The target was a winged helix-turn-helix transcriptional regulator from Corynebacterium.

Target sequence: MENSSYGNELESRLQALEERVAQLETSIPETASNPPLDSNAGEKFWAIEELASEDIPNGSVIFAGISRLPSGEEVSYQWQRTTDFLRTTEWDIHFARLAAISHPIRGKIAQRLLHGPMSIHKFVEEEIVSSIGAAYHHCGELEKAGWIIKEGKGIYRLAPARIIPLLTIIAATEGH

Starting minibinder sequence: SKMTEEELIKLAFELVKSGDSYGLDAVFDELYRQSDEFTVNLSHNGEDDDDPANPFRLLFTVRKPQ

Backbone model:
Amino acid sequence: MENSSYGNELESRLQALEERVAQLETSIPETASNPPLDSNAGEKFWAIEELASEDIPNGSVIFAGISRLPSGEEVSYQWQRTTDFLRTTEWDIHFARLAAISHPIRGKIAQRLLHGPMSIHKFVEEEIVSSIGAAYHHCGELEKAGWIIKEGKGIYRLAPARIIPLLTIIAATEGH
Amino acid sequence: SKMTEEELIKLAFELVKSGDSYGLDAVFDELYRQSDEFTVNLSHNGEDDDDPANPFRLLFTVRKPQ
Repeated sequence: MENSSYGNELESRLQALEERVAQLETSIPETASNPPLDSNAGEKFWAIEELASEDIPNGSVIFAGISRLPSGEEVSYQWQRTTDFLRTTEWDIHFARLAAISHPIRGKIAQRLLHGPMSIHKFVEEEIVSSIGAAYHHCGELEKAGWIIKEGKGIYRLAPARIIPLLTIIAATEGH
Repeated sequence: SKMTEEELIKLAFELVKSGDSYGLDAVFDELYRQSDEFTVNLSHNGEDDDDPANPFRLLFTVRKPQ
């Protein structure tokens, strides 16, 4: 189907209409487009299909993410564990980590650190924390639980391995 | 002496396998401190191990800005 730049206006309009009709008729599953389409190209449950293919008794849990932070840093993370392991492992250390991040002030600190490293003074200046002493306390709790690390004197960043897990936790708490 | 990236990744595998979360945090922090770009790619399927109840897959990649 070529453009209709040749010929009179009526013929050009008729040719354009014929081309549109032909495109509509060929867009039904047997494509006339140059790239061939896979019969299941519009349907993909890649994570679930991969887990199902692994023949693991009682199943498995996976999360994954790729993030480009405002700082220019790129992180990716994928973690997979069997359902049986997750059901039977000791949970107390996991809940200790969760307790550290679930505090409203520490949640705001972590959210702010997604945008880049930050000094203790900036948390107070941005009114995330009420005082320098409180900022040190909350950052200490986050650091103890492994959520943040020091990048310099009084400067913190999110621990790189915790970025995708943190975002995964937030996503998991969304209402559905 | 300081551990190399290869030694840190080998240690990470054992720490994931044993469930040592604090040790794993420390290994990842050290990898981040010493490298501008790294990839940790660990897989344990139990076929060559005495602990078939503990399969896992971990990918963790960092690239710091230039």

All structures and binding outcomes described here were predicted by computation, and none was measured.

## Variant 1: p.Gly19Ala

The edit p.Gly19Ala changed a binder loop residue that had no stable contact with the target. With it present, the binder's predicted hold stayed about the same. Ala19 only grazed target Arg81 and Phe85, so the added methyl group probably buried too little surface to matter. The starting sequence remained the working design.

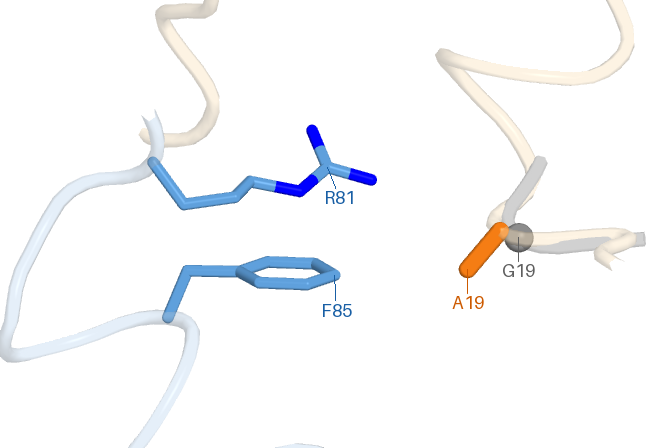
The edit p.Gly19Ala near target Arg81 and Phe85, with the old residue gray, the new one orange and target residues blue. Each close-up shows one of several predicted models, with close polar atoms joined by dashes; only those that persist from model to model count as bonds in the text.

## Variant 2: p.Val62Thr

Val62, on the binder's second strand, rested against target Glu73. Within this binding region, p.Val62Thr was predicted to disfavor binding, and it was dropped. Thr62 formed a hydrogen bond to Glu73, while binder Tyr32 lost its own bond to that residue and binder Phe60 picked up target Val75. The new hydroxyl may simply have competed with Tyr32 for the same partner.

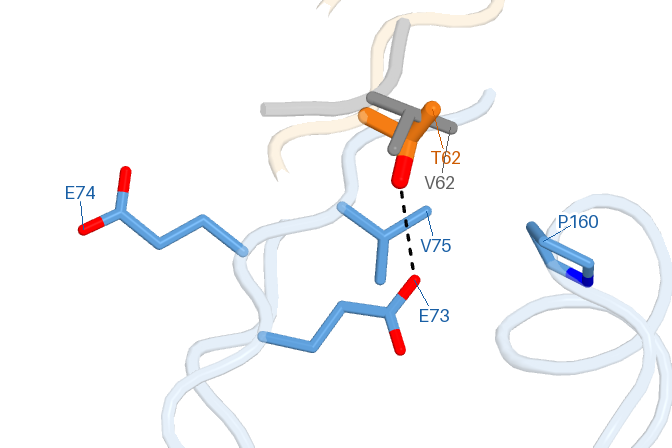
The edit p.Val62Thr with target Glu73, Glu74, Val75 and Pro160.

## Variant 3: p.Phe60Ile

The edit p.Phe60Ile replaced a second-strand ring that lay against target Tyr77, Pro160 and Ala161. Frankly, the prediction looked like a step backward, and the edit was not kept. Ile60 retained Tyr77 and Ala161 but missed Pro160, and binder Phe56 lost contact with target Trp79. The shorter, branched side chain probably filled the site less well, which new polar contacts to target Arg97 and Arg162 did not offset.

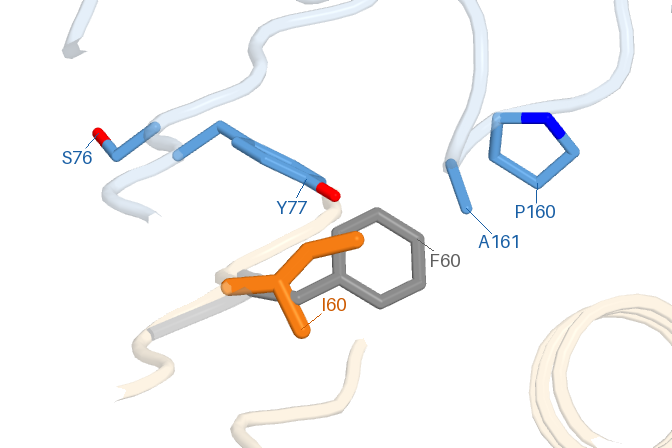
The edit p.Phe60Ile with target Ser76, Tyr77, Pro160 and Ala161.

## Variant 4: p.Tyr32Glu

Tyr32, on the binder's second helix, hydrogen-bonded to target Glu73 and Arg157 and lay against both, as well as Ile149 and Pro160. When p.Tyr32Glu was introduced, predicted binding became much looser, so the tyrosine stayed. Glu32 made a salt bridge with Arg157 and still touched Pro160, but its negative charge sat close to Glu73. Repulsion and the missing ring likely outweighed the new ion pair.

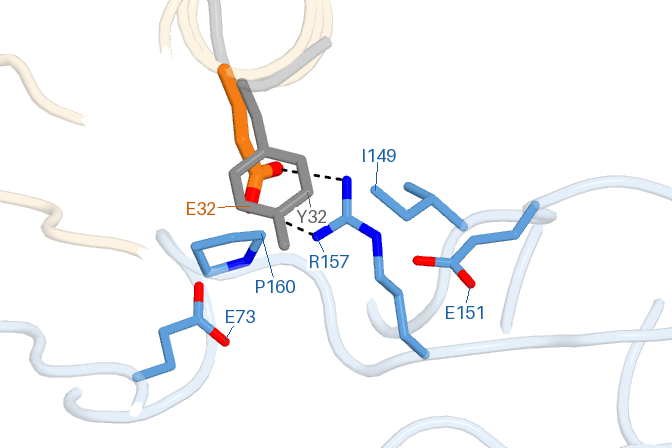
The edit p.Tyr32Glu with target Glu73, Ile149, Glu151, Arg157 and Pro160.

## Variant 5: p.Tyr32Phe + p.Leu59Lys + p.Phe60Leu

These edits changed binder Tyr32, bonded to target Glu73 and Arg157; binder Leu59, paired through its backbone with target Gln78; and binder Phe60, seated against target Tyr77, Pro160 and Ala161. Their computed consequence for complex formation was a loss, and none was carried forward.

Phe32 touched Arg157 and Pro160 but lacked both hydrogen bonds, Lys59 preserved the backbone pairing, and Leu60 fell short of Pro160. The lost hydroxyl and the lost ring were both plausible causes, though their effects could not be separated.

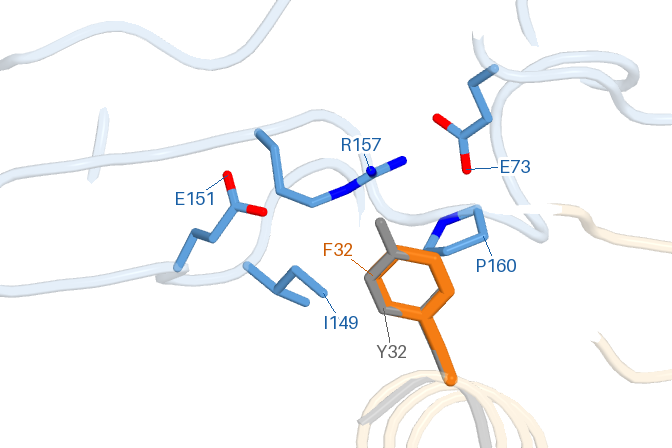
The edit p.Tyr32Phe with target Glu73, Ile149, Glu151, Arg157 and Pro160.

## Variant 6: p.Phe56Gln

Phe56, on the binder's second strand, leaned on target Trp79 and Arg81. With the working design as the baseline, p.Phe56Gln lowered predicted affinity and was set aside. The binder shifted, and Gln56 met target Ile56 and Gln80 instead. Nearby binder residues lost their packing with target Tyr77, Thr82 and Phe85, suggesting that the flat ring had helped seat this whole stretch.

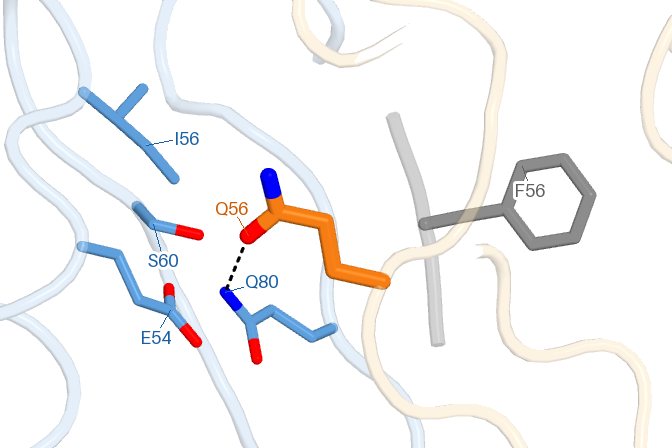
The edit p.Phe56Gln with target Glu54, Ile56, Ser60 and Gln80, the old binder overlaid on the new pose.

## Variant 7: p.Phe60Thr

The edit p.Phe60Thr put a small polar residue in place of the binder ring that contacted target Tyr77, Pro160 and Ala161. With threonine present, the predicted hold loosened greatly, and the working design stood. The complex could not be modelled reliably, so the new contacts were unknown. Threonine was presumably too small and polar to cover this largely nonpolar patch.

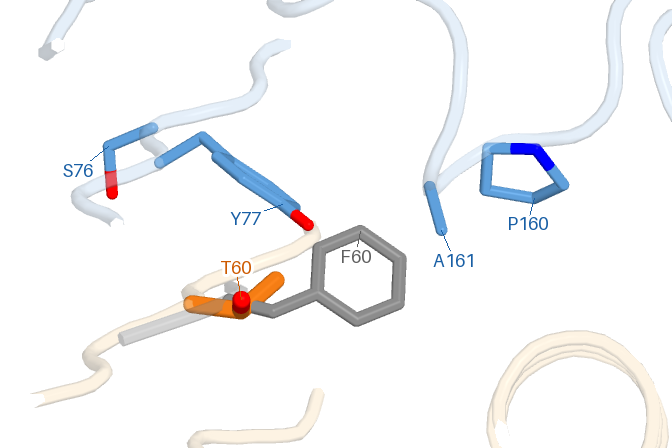
The edit p.Phe60Thr with target Ser76, Tyr77, Pro160 and Ala161.

## Variant 8: p.Tyr22Phe + p.Leu58Tyr + p.Pro65Leu

In the binder, helical Tyr22 touched target Ile93, strand residue Leu58 touched target Tyr77 and Trp79, and loop residue Pro65 touched target Gly72 and Glu73. Together, the edits at these interface positions were predicted to disfavor binding and were discarded.

The binder settled differently: Phe22 moved to target Lys144 and Ala145, Tyr58 kept the same partners, and Leu65 met target Arg68 and Gly72. The original placement may have suited the new side chains poorly, but no single edit could be blamed.

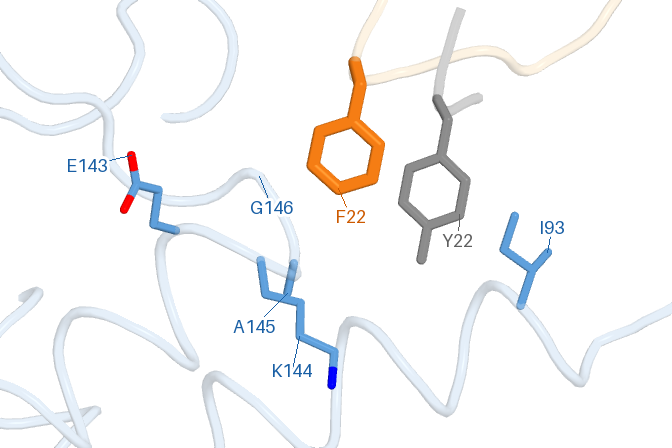
The edit p.Tyr22Phe with target Ile93, Glu143, Lys144, Ala145 and Gly146.

## Variant 9: p.Ser21Ala

Ser21, on the binder's second helix, only brushed target Ile93, His94 and Arg97. In the prediction, p.Ser21Ala honestly looked like a wash, and the serine was retained. Ala21 stayed in faint contact with Ile93 and Arg97, so the hydroxyl seemed to contribute little in this design.

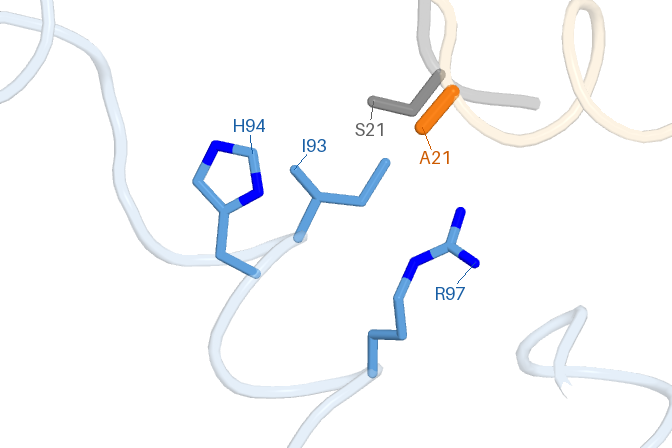
The edit p.Ser21Ala with target Ile93, His94 and Arg97.

## Variant 10: p.Phe60Tyr

The edit p.Phe60Tyr added a hydroxyl to the binder ring lying against target Tyr77, Pro160 and Ala161. Once it was introduced, predicted binding was tighter, and this variant became the working design. Tyr60 preserved that packing and hydrogen-bonded to the backbone of Ala161, while binder Pro55 gained a backbone hydrogen bond to target Arg81. Tyrosine probably helped by adding a polar anchor without giving up the ring's fit.

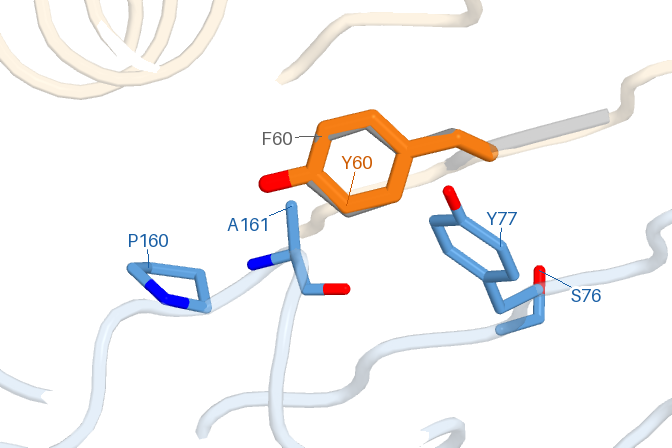
The edit p.Phe60Tyr with target Ser76, Tyr77, Pro160 and Ala161, the old binder overlaid on the new pose.

## Variant 11: p.Asp25Glu + p.Leu42Arg + p.Tyr60Phe

Binder Asp25, on the second helix, formed a salt bridge with target Arg97, while Leu42, on the binder's first strand, had no lasting target contact. Binder Tyr60 lay against target Tyr77, Pro160 and Ala161, bonding to the last. The predicted consequence of editing all three was a large loss, and the working design was unchanged.

Glu25 kept the salt bridge, Arg42 found no steady partner, and Phe60 lost the bond to Ala161. Binder Phe56 also came away from target Trp79 and Arg81. Undoing variant 10 likely explained part of the drop, but the shares of the other edits were unresolved.

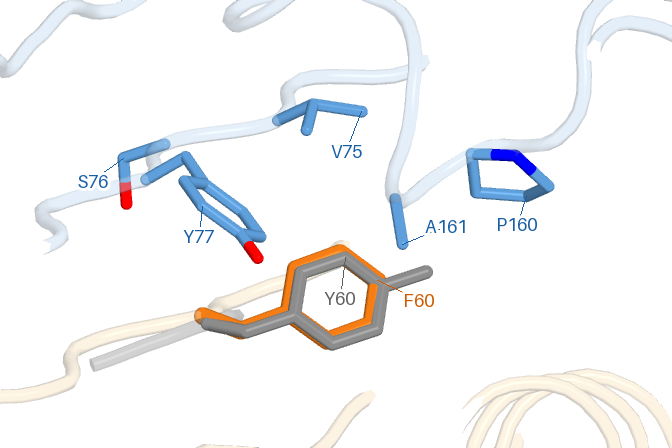
The edit p.Tyr60Phe with target Val75, Ser76, Tyr77, Pro160 and Ala161.

## Variant 12: p.Tyr32Val

Binder Tyr32 hydrogen-bonded to target Glu73 and Arg157 and nestled against them and Pro160. Relative to the working design, p.Tyr32Val sharply lowered predicted affinity and was rejected. Val32 kept only Pro160, although binder Asp29 now packed against target Ile149. Valine brought no repelling charge, so losing tyrosine's reach and hydrogen bonds appeared costly in itself.

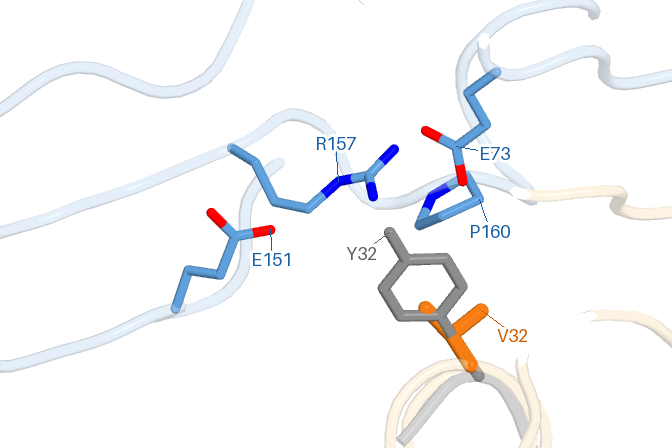
The edit p.Tyr32Val with target Glu73, Glu151, Arg157 and Pro160.

## Variant 13: p.Ser35Asn + p.Glu47Ala + p.Pro55Asn

All three edits fell in binder loops. Ser35 and Glu47 had no consistent target contact, while Pro55 made a backbone hydrogen bond to target Arg81 and touched Thr82. Provided all three were present, the predicted hold tightened, and they entered the working design together.

Asn35 and Ala47 still lacked steady partners, Asn55 kept proline's contacts, and binder Ala53 gained a backbone hydrogen bond to target Thr82. Replacing a rigid proline may have let the loop settle, but no variant tested that edit alone.

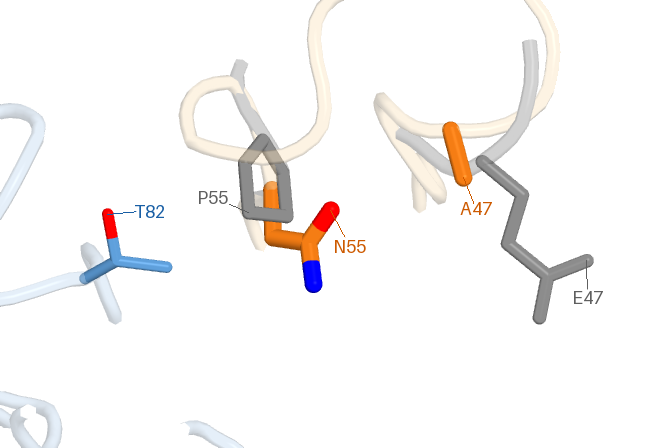
The edits p.Pro55Asn + p.Glu47Ala with target Thr82.

## Variant 14: p.Asp29Asn

Asp29, on the binder's second helix, lightly touched target Ile149. At this edge of the binding region, p.Asp29Asn was predicted to favor binding, and it joined the working design. Asn29 only skimmed target Ile149, Ala159 and Pro160, while binder Ala53 gained contact with target Asp84. These contacts did not clearly explain the gain, though a neutral amide may be easier than a charge to place beside nonpolar residues.

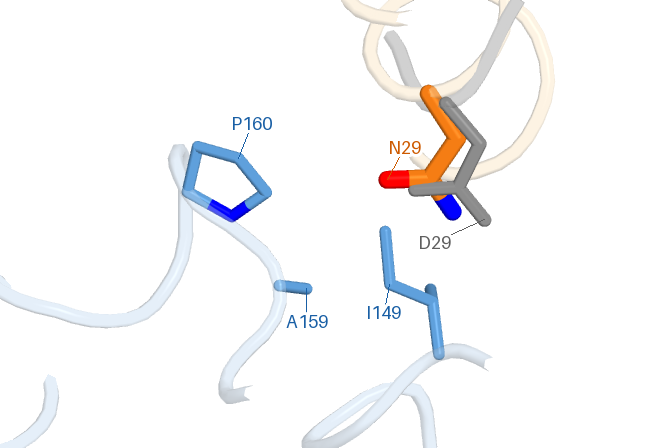
The edit p.Asp29Asn with target Ile149, Ala159 and Pro160.

## Variant 15: p.Tyr60Leu

The edit p.Tyr60Leu replaced the binder side chain that covered target Tyr77, Pro160 and Ala161 and bonded to the Ala161 backbone. As modelled, it looked like a step backward and was not adopted. Leu60 still met Tyr77 and Ala161 but lost Pro160 and the hydrogen bond. As with isoleucine, an aliphatic side chain seemed unable to span the patch, and new polar contacts to target Arg97 and Arg162 did not compensate.

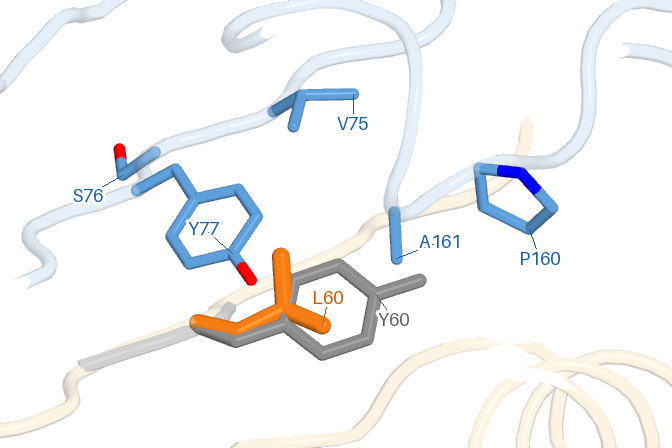
The edit p.Tyr60Leu with target Val75, Ser76, Tyr77, Pro160 and Ala161.

## Final design

The best design was variant 14, carrying p.Asp29Asn + p.Ser35Asn + p.Glu47Ala + p.Pro55Asn + p.Phe60Tyr. Its predicted binding was far better than the starting design's, and its interface was modelled with confidence.

Final sequence: SKMTEEELIKLAFELVKSGDSYGLDAVFNELYRQNDEFTVNLSHNGADDDDPANNFRLLYTVRKPQ

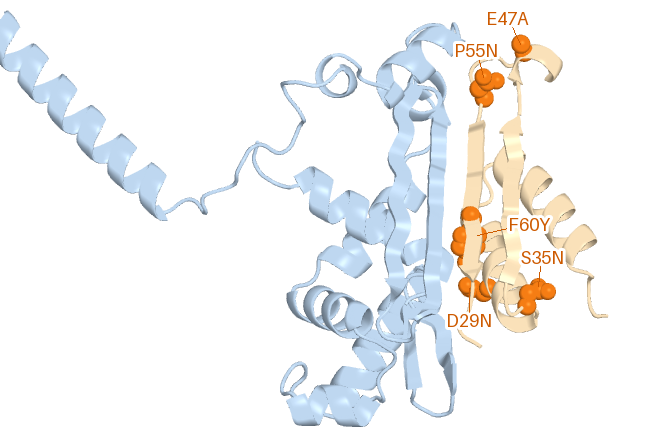
The final complex, with the target pale blue, the binder pale orange and side chains changed from the start as orange spheres.

## What the predictions favored

The favored binder laid its second strand along a target strand, with Arg57, Leu59, Thr61 and Arg63 pairing through their backbones with target Gln80, Gln78, Ser76 and Glu74. Salt bridges linked binder Asp25 to target Arg97 and binder Arg57 to target Glu50 and Glu54, though neither position was tested alone.

The clearest preferences were aromatic. Binder position 60 favored tyrosine, then phenylalanine, apparently to span target Tyr77, Pro160 and Ala161. Position 32 favored tyrosine, bonding to target Glu73 and Arg157, and position 56 favored phenylalanine over glutamine against target Trp79 and Arg81. Valine was preferred to threonine at 62 and asparagine to aspartate at 29, while the loop edits at 35, 47 and 55 were supported only as a set.

The predictions argued against replacing those rings with aliphatic or small polar side chains, and against putting a negative charge or a competing hydroxyl near target Glu73. A new hydrogen bond or salt bridge tended not to pay when it came at the expense of the contacts these rings made.